# Minibinder variants against an Arcicella HPt domain

The binder covered a mostly helical surface of the HPt domain-containing protein from Arcicella, where isoleucine, methionine and proline side chains lie among polar and charged ones. The binder itself was a 65-residue miniprotein with two helices. All structures and binding changes described here were predicted by computer, with nothing measured at the bench.

Target sequence: MFSFNAQINVSHLNNIYGDDITIVKIMFESFLEDSLPIWEDIQAKLQQNNFAVVGGLAHQFKPCFSMIGFPDISPKIHEYELYAKGNPTGEELIRRYNELLPEVAKVKQIVIEDLKRMDEEGI

Starting binder sequence: SPAEIKSAIVLEILREMIKEAFAEIRYQLDLNDDDNDDDKDNKIDVDILKKWREPLSEVISLIDQ

A model of the two together, with the target as the first chain:
Amino acid sequence: MFSFNAQINVSHLNNIYGDDITIVKIMFESFLEDSLPIWEDIQAKLQQNNFAVVGGLAHQFKPCFSMIGFPDISPKIHEYELYAKGNPTGEELIRRYNELLPEVAKVKQIVIEDLKRMDEEGI
Amino acid sequence: SPAEIKSAIVLEILREMIKEAFAEIRYQLDLNDDDNDDDKDNKIDVDILKKWREPLSEVISLIDQ
Repeated sequence: MFSFNAQINVSHLNNIYGDDITIVKIMFESFLEDSLPIWEDIQAKLQQNNFAVVGGLAHQFKPCFSMIGFPDISPKIHEYELYAKGNPTGEELIRRYNELLPEVAKVKQIVIEDLKRMDEEGI
Repeated sequence: SPAEIKSAIVLEILREMIKEAFAEIRYQLDLNDDDNDDDKDNKIDVDILKKWREPLSEVISLIDQ
């Protein structure tokens, strides 16, 4: 039985995927290859002062955390989305992005490390 | 090797299926944004992904063949 990082909500993953570890591995891979680029694109848009598209990107990114066992982060992305779709200022969009950045970076590191352990265990 | 090529093809199919599931989730979240119901939003992604579990598992089983 693969032992996930302690911060991953395994009950949530089991509820969605059952005991299929291969689906979870592919979801983790998809998070790194398809989901995180959305988050990085938000940073690029903020650097270009292109604030109008940030809300749509946040919307696309929002469900990605629940899918890999971090359902408590998705509401934080939702709050960012709602701010971005209201009447935001660029300065506040940047501040809120930077506030979330350490938490997203920690999840990225957890997923990378668990994927490495999955490979080492022959999954 | 033929086994490595088959596995790569199956994994690519799985990734495309996951992208489709994400697109469905995003579409359903857009339809429900006006409700502003956080409990409903949290359940939508779970319910959609549960529907995809069996199709994903069937495709995964092809790796063992």

## 1. I18V

Binder I18, in the first helix, had no assignable contacts because the starting design could not be placed reliably. The complex bearing I18V was predicted to be tighter, and the mutation was carried forward. V18 rested against target M27, where a shorter side chain probably fitted more easily.

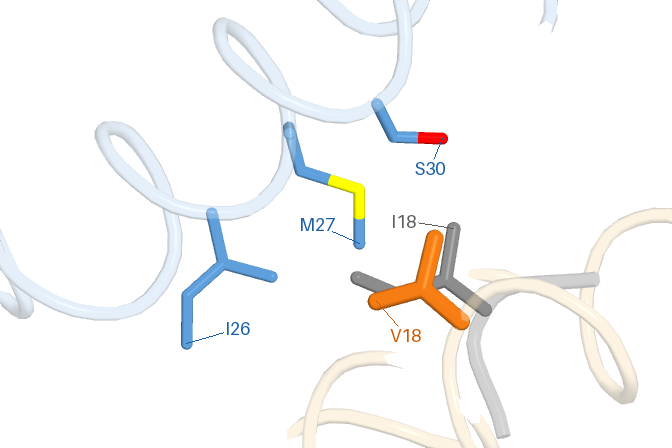
Binder I18V near target I26, M27 and S30, with the old side chain gray, the new one orange and target residues blue. Dashes in these pictures mark polar contacts in a single prediction; the description keeps to bonds found in a majority of the models.

## 2. R53Q

Binder R53, in the second helix, lay against target Y17. At a quick pass, R53Q seemed to hurt predicted binding severely. The variant had no dependable pose, leaving only the guess that arginine's reach or charge mattered.

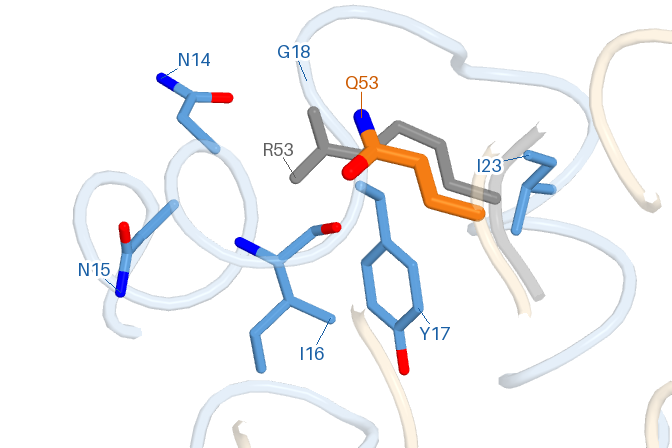
Binder R53Q beside target N15, I16 and Y17.

## 3. L14Y

Binder L14, in the first helix, touched target I26. With L14Y in place, the binder was expected to hold the target far more loosely. Its position became uncertain, perhaps because the ring was too bulky for this site.

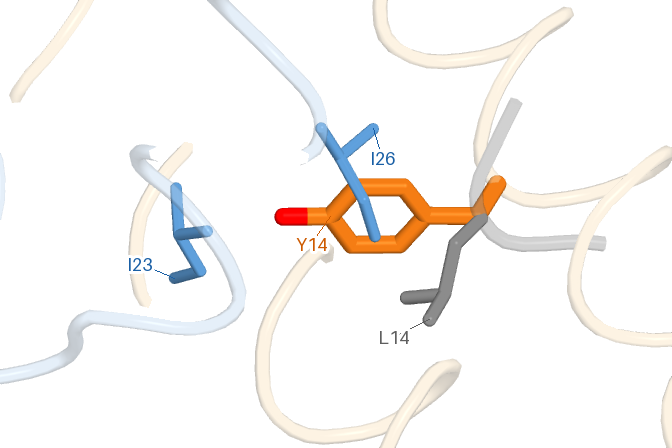
Binder L14Y beside target I23 and I26.

## 4. R53L

R53L put a hydrophobic side chain where the binder's arginine met target Y17. The computed verdict was strongly unfavorable. No reliable binding arrangement emerged, which suggested that hydrophobicity alone could not replace arginine.

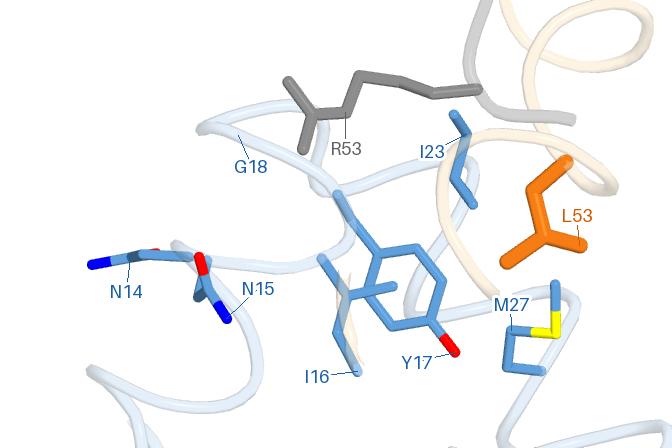
Binder R53L, laid onto the earlier design's pose, near target N15, I16 and Y17.

## 5. D45V

Binder D45, in the second helix, only grazed target P63 and S66. The modelled complex with D45V was far tighter, making I18V/D45V the best design so far. V45 made similarly faint contact, while binder D38 gained packing against target P75. Removing a charge beside proline may have lowered the cost of shedding water.

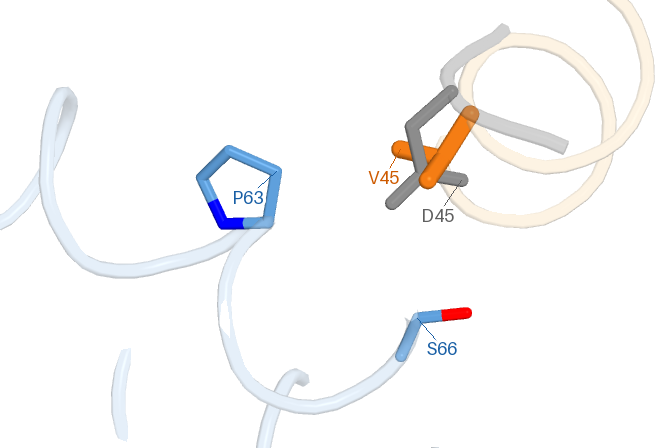
Binder D45V beside target P63 and S66.

## 6. R53E

Binder R53 now hydrogen-bonded to the backbone of target N15 and I16, besides touching Y17. On a first look, R53E seemed to weaken predicted binding. Glutamate kept the Y17 contact but lost those bonds and sat near target D20, which probably repelled it. Hydrogen bonds from binder D30 and S57 also disappeared.

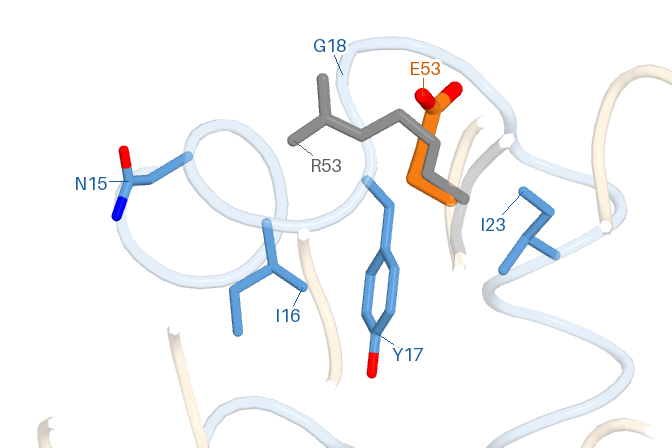
Binder R53E near target N15, I16 and Y17.

## 7. D38Q

Binder D38, in the second helix, touched target P75 and hydrogen-bonded to H78. Once D38Q was made, the binder was predicted to bind about as before, so D38 stayed. Glutamine kept only the P75 contact, suggesting that the hydrogen bond contributed little.

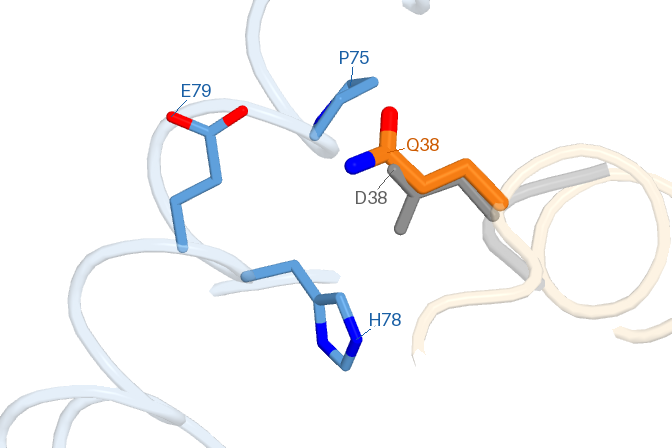
Binder D38Q beside target P75, H78 and E79.

## 8. V18H

Binder V18 sat against target M27. For V18H, the predicted effect on binding was unfavorable. Histidine touched target I26, M27 and S30 and hydrogen-bonded to S30, but the binder shifted and its R15 lost a salt bridge to target E33. The larger residue apparently gained local contacts at the expense of overall fit.

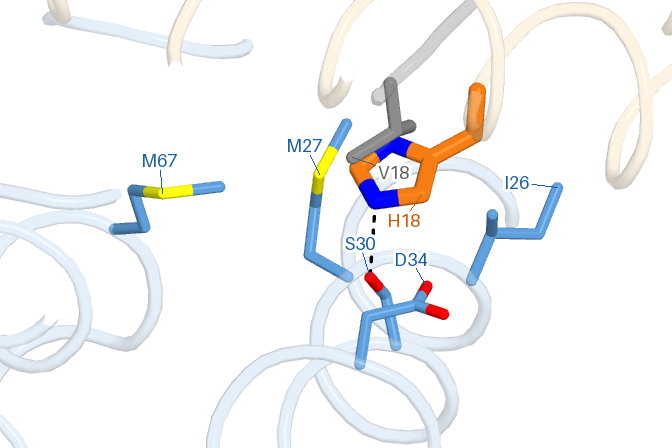
Binder V18H among target I26, M27, S30, D34 and M67.

## 9. I25V

Binder I25, in the first helix, leaned on target P63. The I25V complex was predicted to be about as tight as that of the best design so far, and I25 remained. Valine still reached P63, so the extra methyl group seemed dispensable.

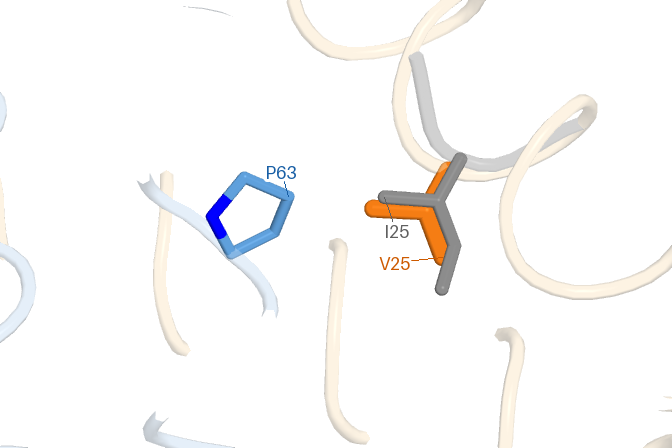
Binder I25V beside target P63.

## 10. K50F

Binder K50, in the second helix, lay along target N15 and I16 and hydrogen-bonded to N15. In brief, K50F appeared to harm modelled binding. Phenylalanine only brushed those residues and could not make the bond, and binder R53 lost its bonds to the target backbone. Disruption of this polar cluster was the likely cause.

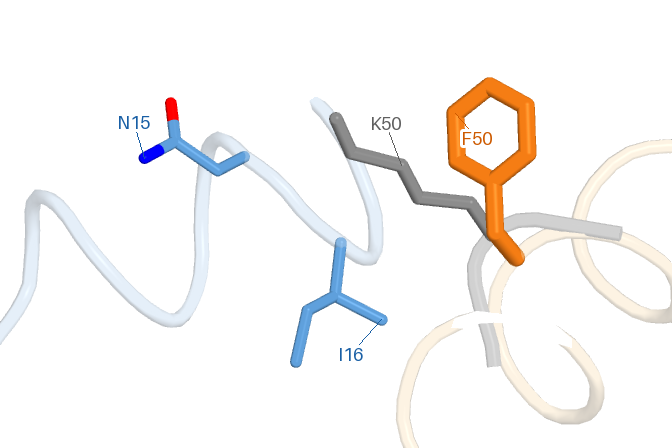
Binder K50F beside target N15 and I16.

## 11. L14F

Binder L14 still rested on target I26. Carrying L14F, the binder was expected to attach more loosely. The ring touched both I26 and M27 of the target, but binder R53 lost its bond to the backbone of target N15. Together with L14Y, this suggested that aromatic bulk here disturbed the binder's seating.

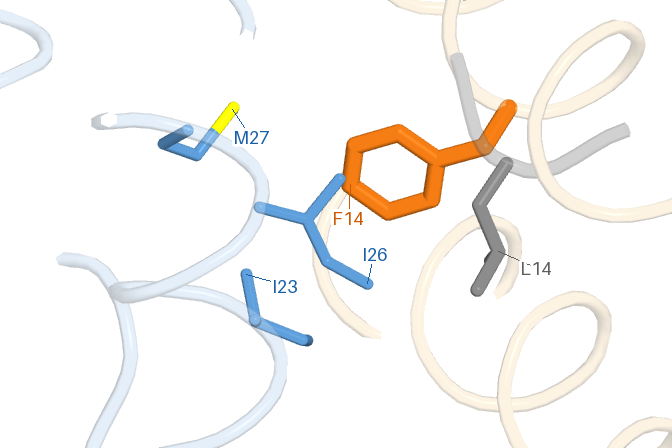
Binder L14F near target I23, I26 and M27.

## 12. R53Y

R53Y replaced the binder arginine that touched target Y17 and bonded to the backbone of N15 and I16. The computed binding verdict went against it. Tyrosine contacted target Y17, D20 and I23, but the backbone bonds were gone, as was the bond from binder S57 to D20. Added packing apparently could not substitute for arginine's long, charged hydrogen-bond donor.

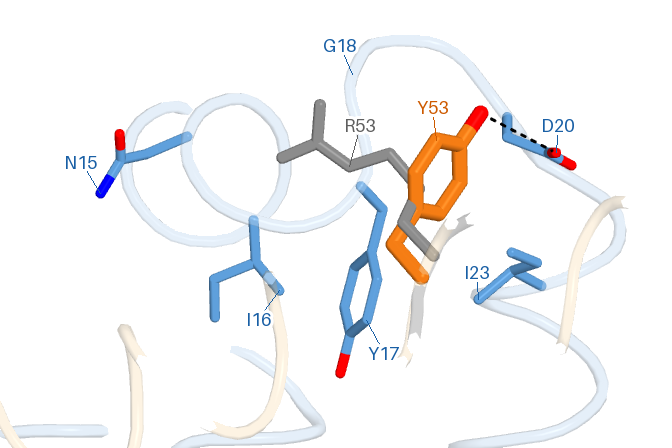
Binder R53Y near target N15, I16, Y17, D20 and I23.

## 13. E20L

Binder E20, in the first helix, had no consistent partner on the target. The modelled complex with E20L was essentially no tighter or looser, and the mutation was dropped. Leucine found no partner either, as would suit a position outside the interface.

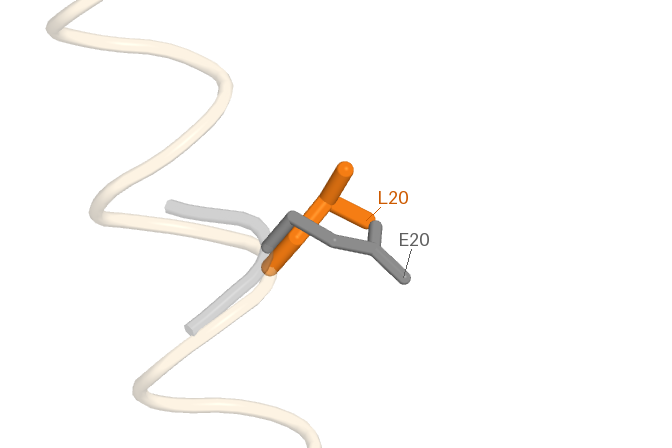
Binder E20L, with no target residue near enough to draw.

## 14. I60R

Binder I60, in the second helix, nestled against target T22, I23 and I26. A quick reading of I60R pointed to weaker predicted binding. Arginine touched and hydrogen-bonded to T22 but left both isoleucines, and binder R26, D30 and S57 lost hydrogen bonds. This patch probably preferred a hydrophobic partner.

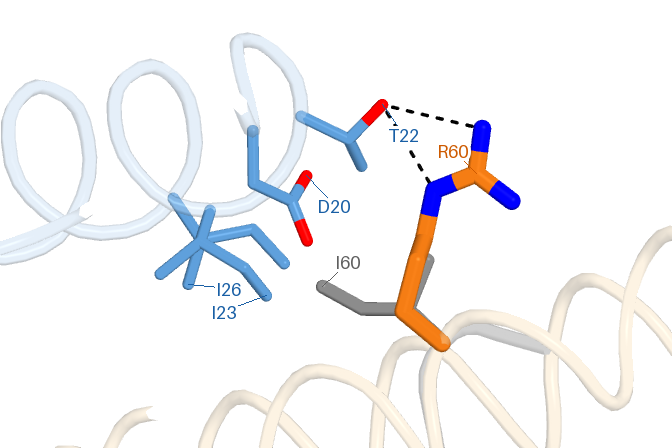
Binder I60R near target D20, T22, I23 and I26.

## 15. R26Q

Binder R26, in the first helix, touched target Q60 and hydrogen-bonded to its backbone. With R26Q, the binder was predicted to bind more tightly, and I18V/R26Q/D45V became the best design so far. Glutamine kept both interactions, while binder F22 reached target I38 and binder N36 reached target L82. A shorter, neutral donor may have let the helix settle better.

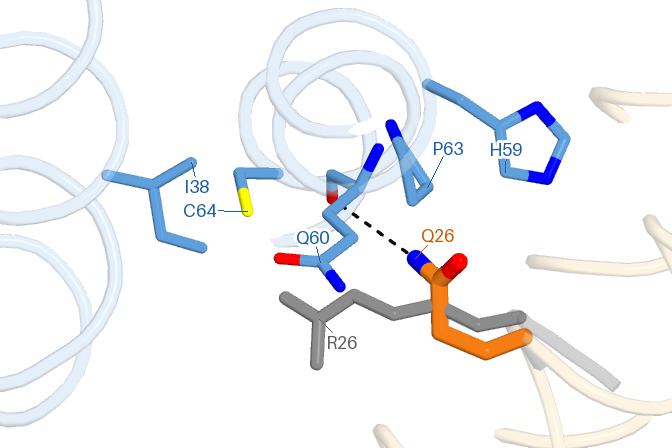
Binder R26Q near target I38, H59, Q60 and P63.

## 16. I60R

I60R was repeated on the design containing Q26, where binder I60 still touched target T22, I23 and I26. The predicted verdict was again unfavorable. This time arginine formed a salt bridge with target D20 and touched T22 and I23. It missed I26 in both designs, so lost hydrophobic packing was a plausible shared cause.

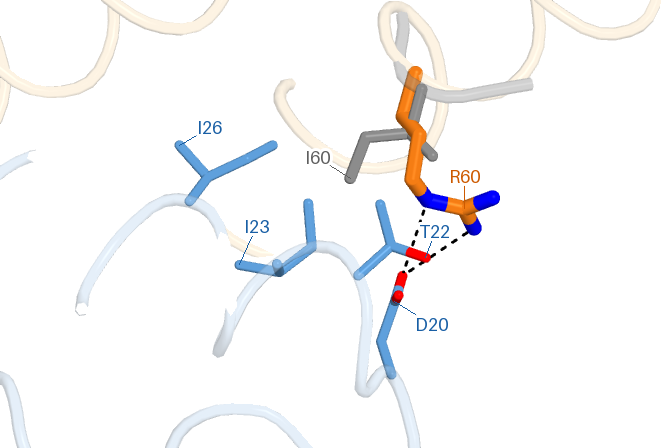
Binder I60R beside target D20, T22, I23 and I26.

## 17. V45Q

Binder V45 skimmed target P63, S66 and M67. The complex bearing V45Q was computed to be looser, although glutamine made fuller contact with P63. As with the original aspartate, a polar group may have been costly to shelter beside this largely nonpolar surface.

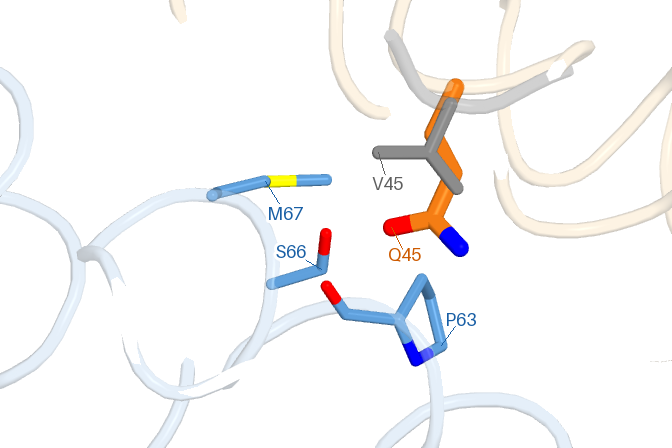
Binder V45Q beside target P63, S66 and M67.

## 18. Q26F

Binder Q26 lay against target Q60 and bonded to its backbone. In short, Q26F seemed to damage predicted binding badly. Phenylalanine still touched Q60 but could not donate the hydrogen bond that arginine and glutamine had both supplied, a likely part of the penalty. Binder D38 also lost its bond to target H78.

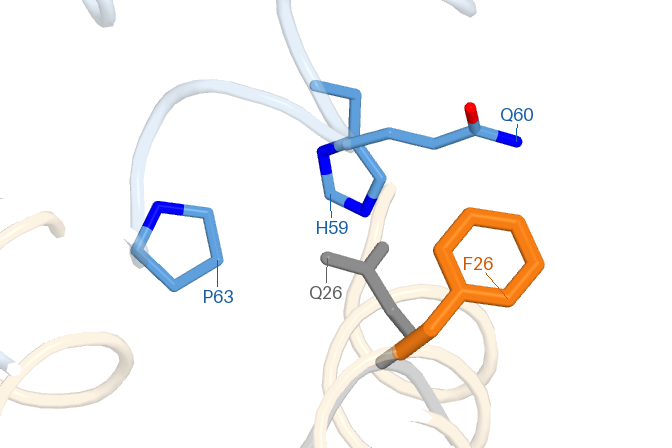
Binder Q26F near target H59, Q60 and P63.

## 19. S57R

Binder S57, in the second helix, hydrogen-bonded to target D20. Given S57R, the binder was expected to hold on much as before, so serine stayed. Arginine formed salt bridges with target D19 and D20, and the contacts did not explain why these brought no gain.

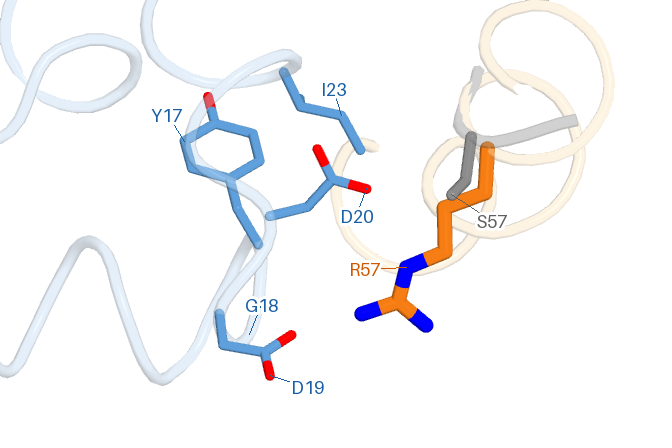
Binder S57R near target Y17, D19 and D20.

## The best design and what the target favored

The best design overall was I18V/R26Q/D45V. It had a confidently modelled interface and was predicted to bind far better than the start.

Final binder sequence: SPAEIKSAIVLEILREMVKEAFAEIQYQLDLNDDDNDDDKDNKIVVDILKKWREPLSEVISLIDQ

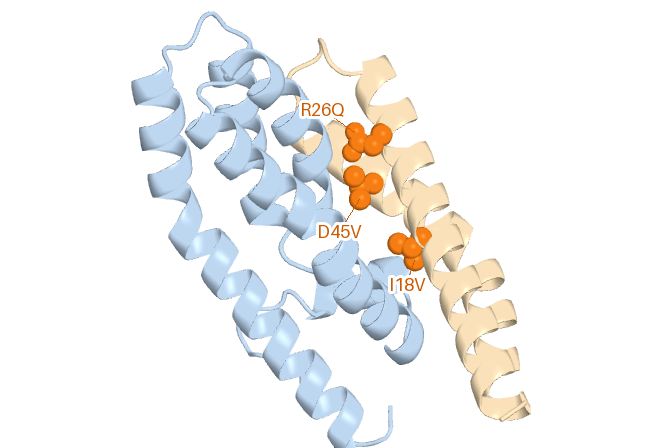
The final complex, with the target pale blue, the binder pale orange and the side chains of I18V/R26Q/D45V as orange spheres.

The predictions favored aliphatic side chains of modest size against target I23, I26 and M27: leucine at binder position 14, valine at 18 and isoleucine at 60. Near target P63, they preferred valine at binder position 45 to aspartate or glutamine. Binder F22, L29, V46, L49 and L56 supplied further packing, though they were never varied.

At the polar sites, the predictions favored hydrogen-bond donors: binder Q26 for the backbone of target Q60, binder K50 for target N15, and binder R53 for the backbone of target N15 and I16. Binder positions 20, 25, 38 and 57 each tolerated the one mutation tried. The changes to avoid, on these predictions, were rings at binder positions 14, 18, 26 and 50, arginine at 60, and every tested replacement of R53, even when the new side chain touched more of the target.